Fitting a nanobody to the charged, helical face of YieH

The target is YieH, a putative phosphatase from Flavobacteriaceae; the sequence used may be one domain of it. The site is mostly helix and chemically mixed. Acidic D28 and E32 lie near basic R77, K80 and K84, with polar N31 and Q24 and greasy L81 among them. A binder therefore has to match charges and hydrogen bonds while still burying some hydrophobic surface.

The starting nanobody reaches this face with all three CDRs. F32 (CDR1) lies against target R77. In CDR2, Y52 and S55 hydrogen-bond around target D28, N31 and E32. In CDR3, L100 and L110 cover target L81 and K84, T101 hydrogen-bonds to target D28, and E112 forms a salt bridge with target K80. Both the structures and the outcomes below are computed, not measured. Numbering is sequential along each chain, not an antibody scheme.

Target: MKQYKCVIFDCDGVLVDSEPVSIQVLVDIANEYGANIDLAYGMEHFKGSFFDACKRMISELAQKELPDSLESEYRQRSLKLLKKI
Starting nanobody: QVQLQESGGGLVQAGGSLRLSCTVSGRTDSVFAMGWFRQAAGKGREFVAAMYWRSGSAYHTDSVKGRFTISKDSAKNTMYLQMNSLKPEDTAVYYCAHLLTLGSYTTEDLAENWGQGTQVTVSS

1. The first mutant combined three CDR3 replacements, S104->G/T106->I/L110->Y, and was disfavored by the calculation by a large margin. S104 and T106 had made no steady contact with the target, whereas L110 had rested on target L81 and K84. No reliable interface was predicted for the mutant. Tyrosine is bulkier and more polar than leucine, which may have suited that greasy contact poorly, but the three effects can't be separated. The start remained the current lead.

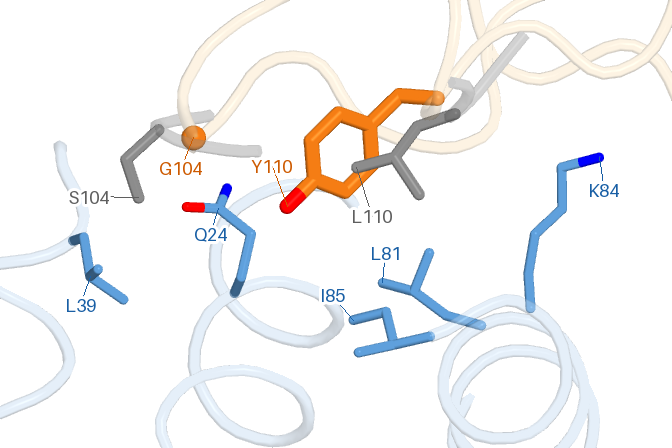
Close-up of S104->G and L110->Y laid onto the earlier design's pose, with the old side chains gray, the new ones orange and target residues Q24, L39, L81, K84 and I85 blue. Dashes in these pictures mark polar contacts in a single prediction; some don't hold up in repeat predictions, and the text doesn't count them.

2. S55->T, a single CDR2 replacement, gave a poorer predicted binder than the current lead. The S55 side chain had hydrogen-bonded to the backbone of target N31, while its own backbone paired with that of target E32. With threonine, the model no longer placed the binder dependably. Threonine keeps the hydroxyl, so the likelier problem is its extra methyl group in a close contact. The lead was unchanged.

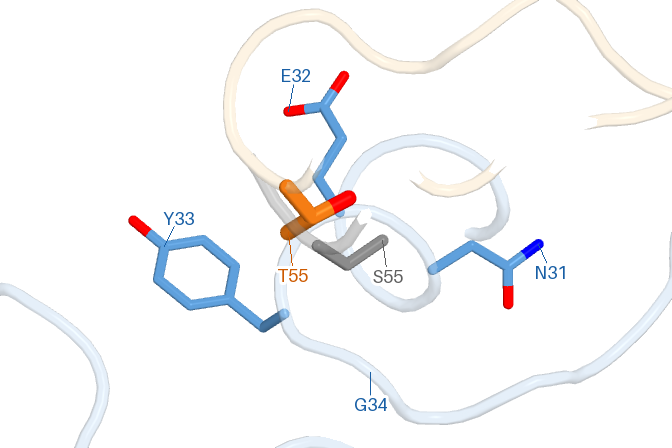
Close-up of S55->T, with target residues N31, E32, Y33 and G34.

3. The mutant F32->S/Y59->F/S104->F touched all three CDRs, and its predicted binding was weaker than the lead's. F32 had covered target R77, Y59 had only grazed target N31, and S104 had no steady partner. The prediction for the mutant was too uncertain to show new contacts. Losing the large aromatic ring at position 32 is a plausible cause, though the other two replacements may have contributed. The start still led.

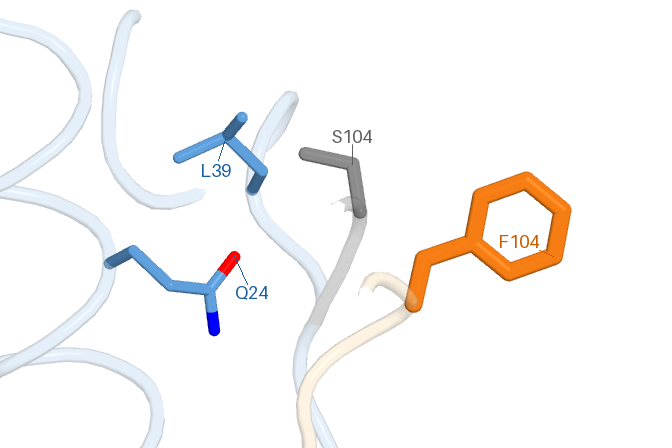
Close-up of S104->F laid onto the earlier design's pose, with target residues Q24 and L39.

4. Y52->D/S104->D/Y105->W was inferior by the score, and far so. Y52 in CDR2 had hydrogen-bonded to target D28 and N31 and lain against target E32 as well; S104 and Y105 had no steady contacts. No trustworthy placement came out for the mutant. An aspartate at position 52 would bring negative charge towards target D28 and E32, so repulsion is a reasonable inference, though not an isolated one. The lead stayed as it was.

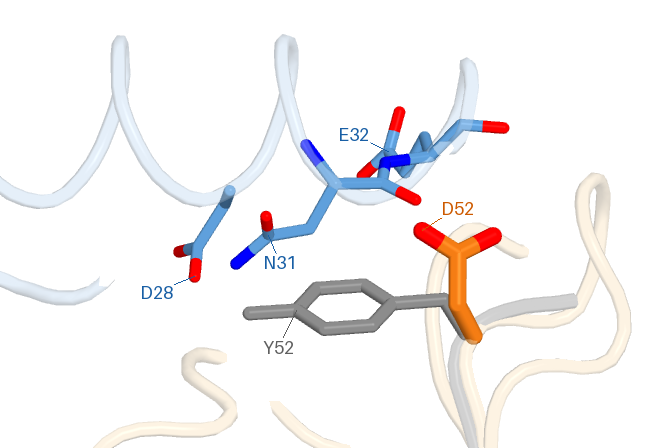
Close-up of Y52->D laid onto the earlier design's pose, with target residues D28, N31 and E32.

5. Next came T101->L/Y105->D/L110->Y, all in CDR3, and the calculation strongly disfavored it. T101 had combined a hydrogen bond to target D28 with contact on target L81, and L110 had covered target L81 and K84. The mutant's interface could not be modelled with confidence. Leucine at 101 can't replace the lost hydrogen bond, which may be part of the cause, but the Y105 and L110 replacements confound the reading. The start was retained.

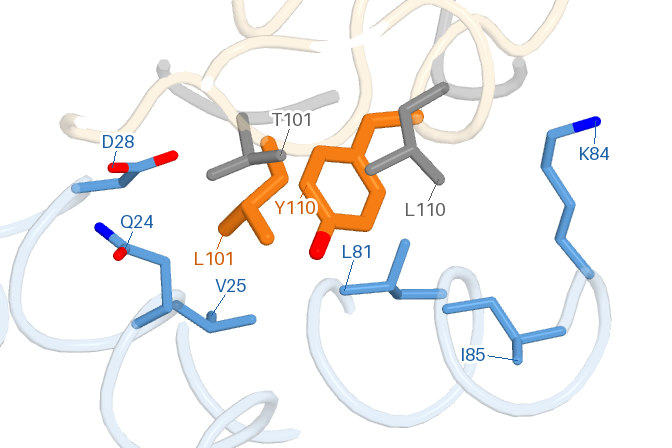
Close-up of T101->L and L110->Y, with target residues Q24, V25, D28, L81, K84 and I85.

6. The mutant F32->Y/L102->F/G103->D was a much poorer predicted binder than the lead. F32 had contacted target R77; L102 and G103 had made only slight contact near target D28, with G103 also close to target Q24. The predicted pose was again unreliable. Tyrosine keeps the aromatic ring at 32, so a more likely suspect is the new negative charge at 103, near target D28. The combination doesn't prove it, and the lead did not change.

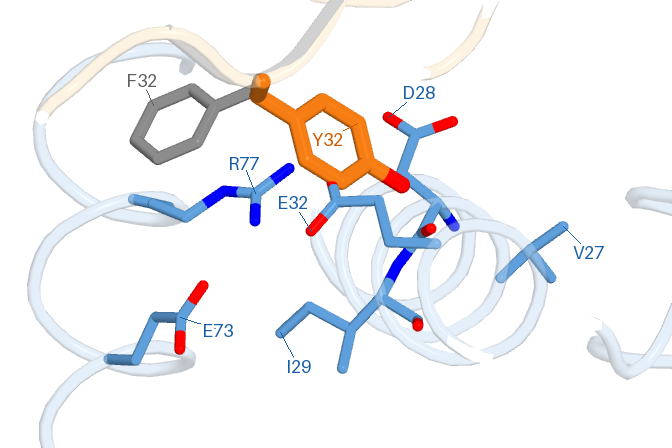
Close-up of F32->Y laid onto the earlier design's pose, with target residues V27, D28, I29, E32, E73 and R77.

7. S104->G was tried alone, and it was favored by the calculation, becoming the current lead. S104 had no steady target contact, and G104 made only a slight one with target Q24. So little changed at the interface that the contacts don't really explain the gain. Glycine's lack of a side chain may have let the CDR3 loop settle differently, but that is only a guess.

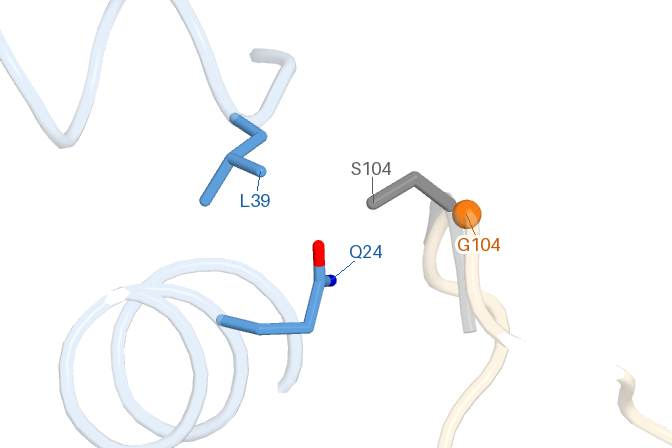
Close-up of S104->G, with target residues Q24 and L39.

8. L100->I, built on the S104->G lead, was inferior by the score. L100 had rested on target K80, L81 and K84; I100 kept the first two but lost K84. Elsewhere, L110 gave up its contacts with target L81 and K84, while R54 gained a salt bridge with target E32. Although isoleucine is just as hydrophobic, its different shape seems to have covered this patch less well, and the new salt bridge didn't make up for it. The lead kept L100.

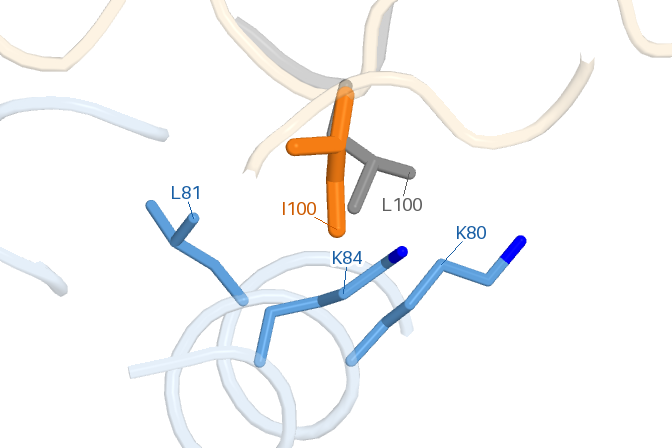
Close-up of L100->I, with target residues K80, L81 and K84.

9. With T101->Y, predicted binding was far weaker. T101 had hydrogen-bonded to target D28 and touched target L81. Tyrosine also carries a hydroxyl, yet the mutant's pose could not be predicted reliably. Its much larger side chain was probably too big for the space that threonine filled. T101 stayed in the lead.

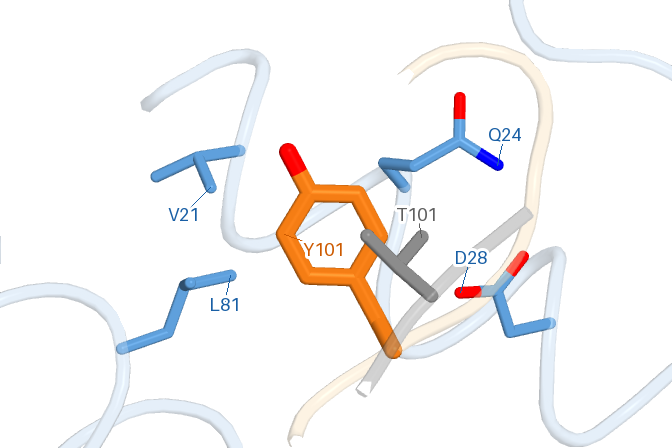
Close-up of T101->Y, with target residues V21, Q24, D28 and L81.

10. G103->R fared no better, and was strongly disfavored by the calculation. G103 had sat lightly beside target Q24 and D28. Arginine's positive charge might have been expected to suit target D28, but no dependable interface was modelled. Size is the simpler explanation, since a long side chain replaced none at all. G103 was kept.

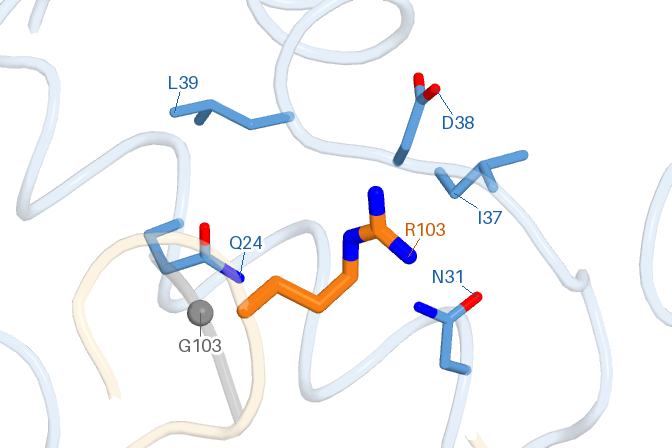
Close-up of G103->R, with target residues Q24, N31, I37, D38 and L39.

11. The mutant Y52->F/L110->P/E112->D was inferior to the lead by a wide margin. Y52 had hydrogen-bonded to target D28 and N31, L110 had covered target L81 and K84, and E112 had held a salt bridge with target K80. No believable pose was recovered. Phenylalanine keeps the ring at 52 but lacks the hydroxyl, so lost hydrogen bonding may have contributed. Nothing here shows which replacement mattered most, and the lead was unaltered.

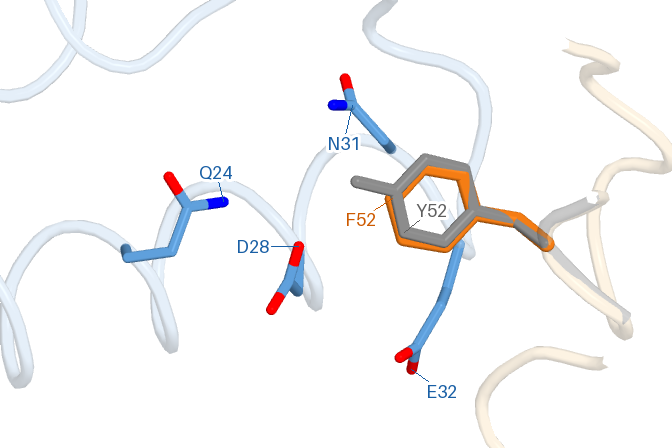
Close-up of Y52->F laid onto the earlier design's pose, with target residues Q24, D28, N31 and E32.

12. F32->D, on its own, was a far poorer predicted binder. F32 had lain against target R77. An acid there could in principle pair with that arginine, but the model gave no reliable interface in which to see it. The result suggests that aromatic bulk matters more at this position than a possible charge pair. F32 remained.

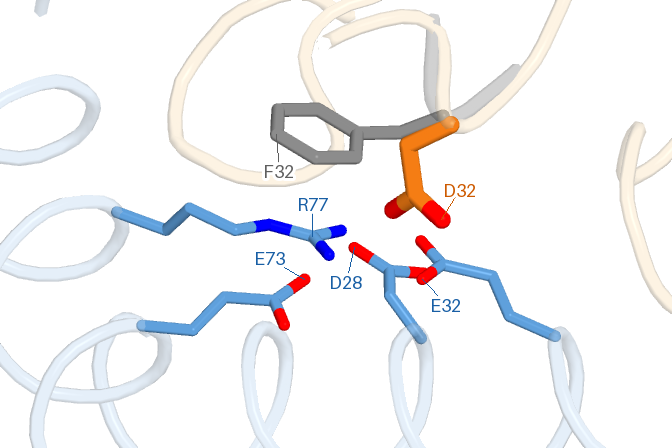
Close-up of F32->D laid onto the earlier design's pose, with target residues D28, E32, E73 and R77.

13. L110->H was disfavored by the calculation, though less severely. L110 had covered target L81 and K84, whereas H110 only brushed target I85. Histidine is more polar than leucine and presumably made a weaker partner for this partly greasy patch. The lead went on with L110.

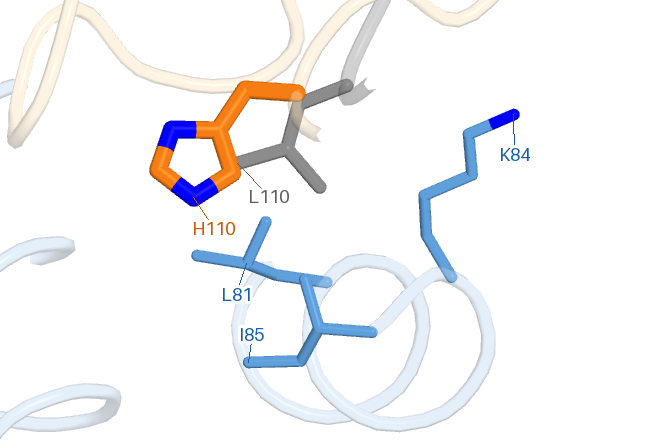
Close-up of L110->H, with target residues L81, K84 and I85.

14. For L100->D/G103->D/D109->E, predicted binding was much weaker than for the lead. L100 had rested on target K80, L81 and K84, G103 had been close to target Q24 and D28, and D109 had touched target K84 lightly. The mutant was not placed with any certainty. Aspartate at 100 could attract the lysines but would give up the hydrophobic cover over target L81, a likely cost among three joint changes. The lead stood.

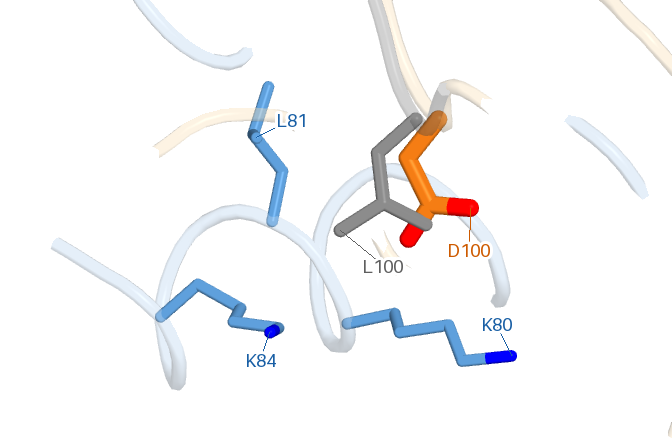
Close-up of L100->D laid onto the earlier design's pose, with target residues K80, L81 and K84.

15. S57->I in CDR2 was superior by the score and became the current lead, now carrying S104->G and S57->I. S57 had only skimmed target N31, while I57 lay against target N31, G34 and N36. The larger side chain probably buried more surface. L110 lost its contacts with target L81 and K84 in this model, yet the overall prediction still improved.

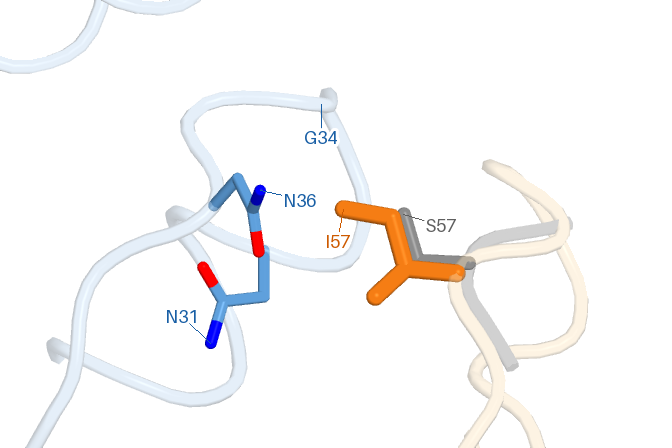
Close-up of S57->I, with target residues N31, G34 and N36.

16. A33->P/G103->A/E112->D, added to that lead, made a better predicted binder and was carried forward. A33 had no steady contact, and P33 lightly touched target E32 and R77. G103 had been only near target Q24 and D28; A103 hydrogen-bonded to both through its backbone and contacted target Q24 and V27. D112 kept the salt bridge with target K80. The backbones of V31, W53 and R54 also gained hydrogen bonds, to target R77 for the first and E32 for the other two, while F32 lost a contact with target E32. Alanine's small methyl group plausibly added contact without crowding, but the gain belongs to the three replacements together.

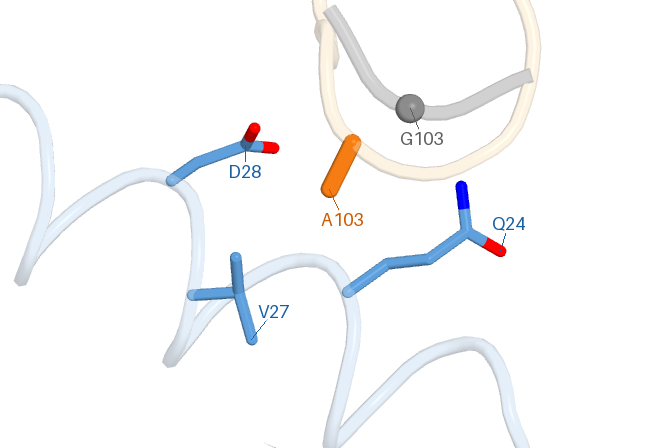
Close-up of G103->A, with target residues Q24, V27 and D28.

The best design overall was this last mutant, which carries A33->P, S57->I, G103->A, S104->G and E112->D. Its interface was modelled with confidence, and its predicted binding was far stronger than the start's.

Final nanobody: QVQLQESGGGLVQAGGSLRLSCTVSGRTDSVFPMGWFRQAAGKGREFVAAMYWRSGIAYHTDSVKGRFTISKDSAKNTMYLQMNSLKPEDTAVYYCAHLLTLAGYTTEDLADNWGQGTQVTVSS

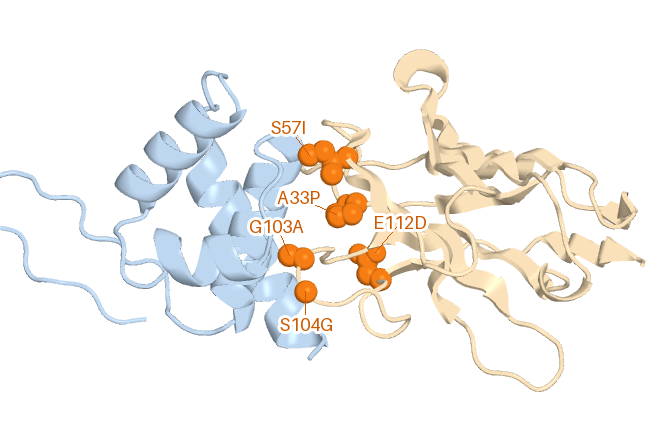
The whole final complex, with the target pale blue, the binder pale orange and the side chains that differ from the start shown as orange spheres.

What this target wants from a binder, as far as the predictions go, is a close fit with the right polarity at each point. In CDR2, they favor Y52 with both its ring and its hydroxyl beside target D28, N31 and E32, although its replacements were only tested in combinations. S55 should stay small and able to hydrogen-bond, and position 57 rewards a larger hydrophobic side chain over target N31, G34 and N36.

In CDR1, F32 serves target R77 best as an aromatic residue. Aspartate failed there alone, while serine and tyrosine failed only alongside other changes.

In CDR3, L100 suits the patch formed by target K80, L81 and K84, and even isoleucine was worse. T101 should remain compact and capable of hydrogen bonding to target D28. Position 103 calls for something very small: arginine failed alone, aspartate failed in two combinations, and alanine appeared in a successful one. Glycine at 104 helped by itself, for reasons the contacts leave open. An acid at 112 pairs with target K80, and aspartate can do this as well as glutamate.

Position 110 is less clear. Histidine was worse than leucine, and tyrosine and proline appeared only in failed combinations, yet the best design no longer relies on L110 for contact. The predictions advise against bulky side chains at 101 and 103, and against adding negative charge near target D28 and E32.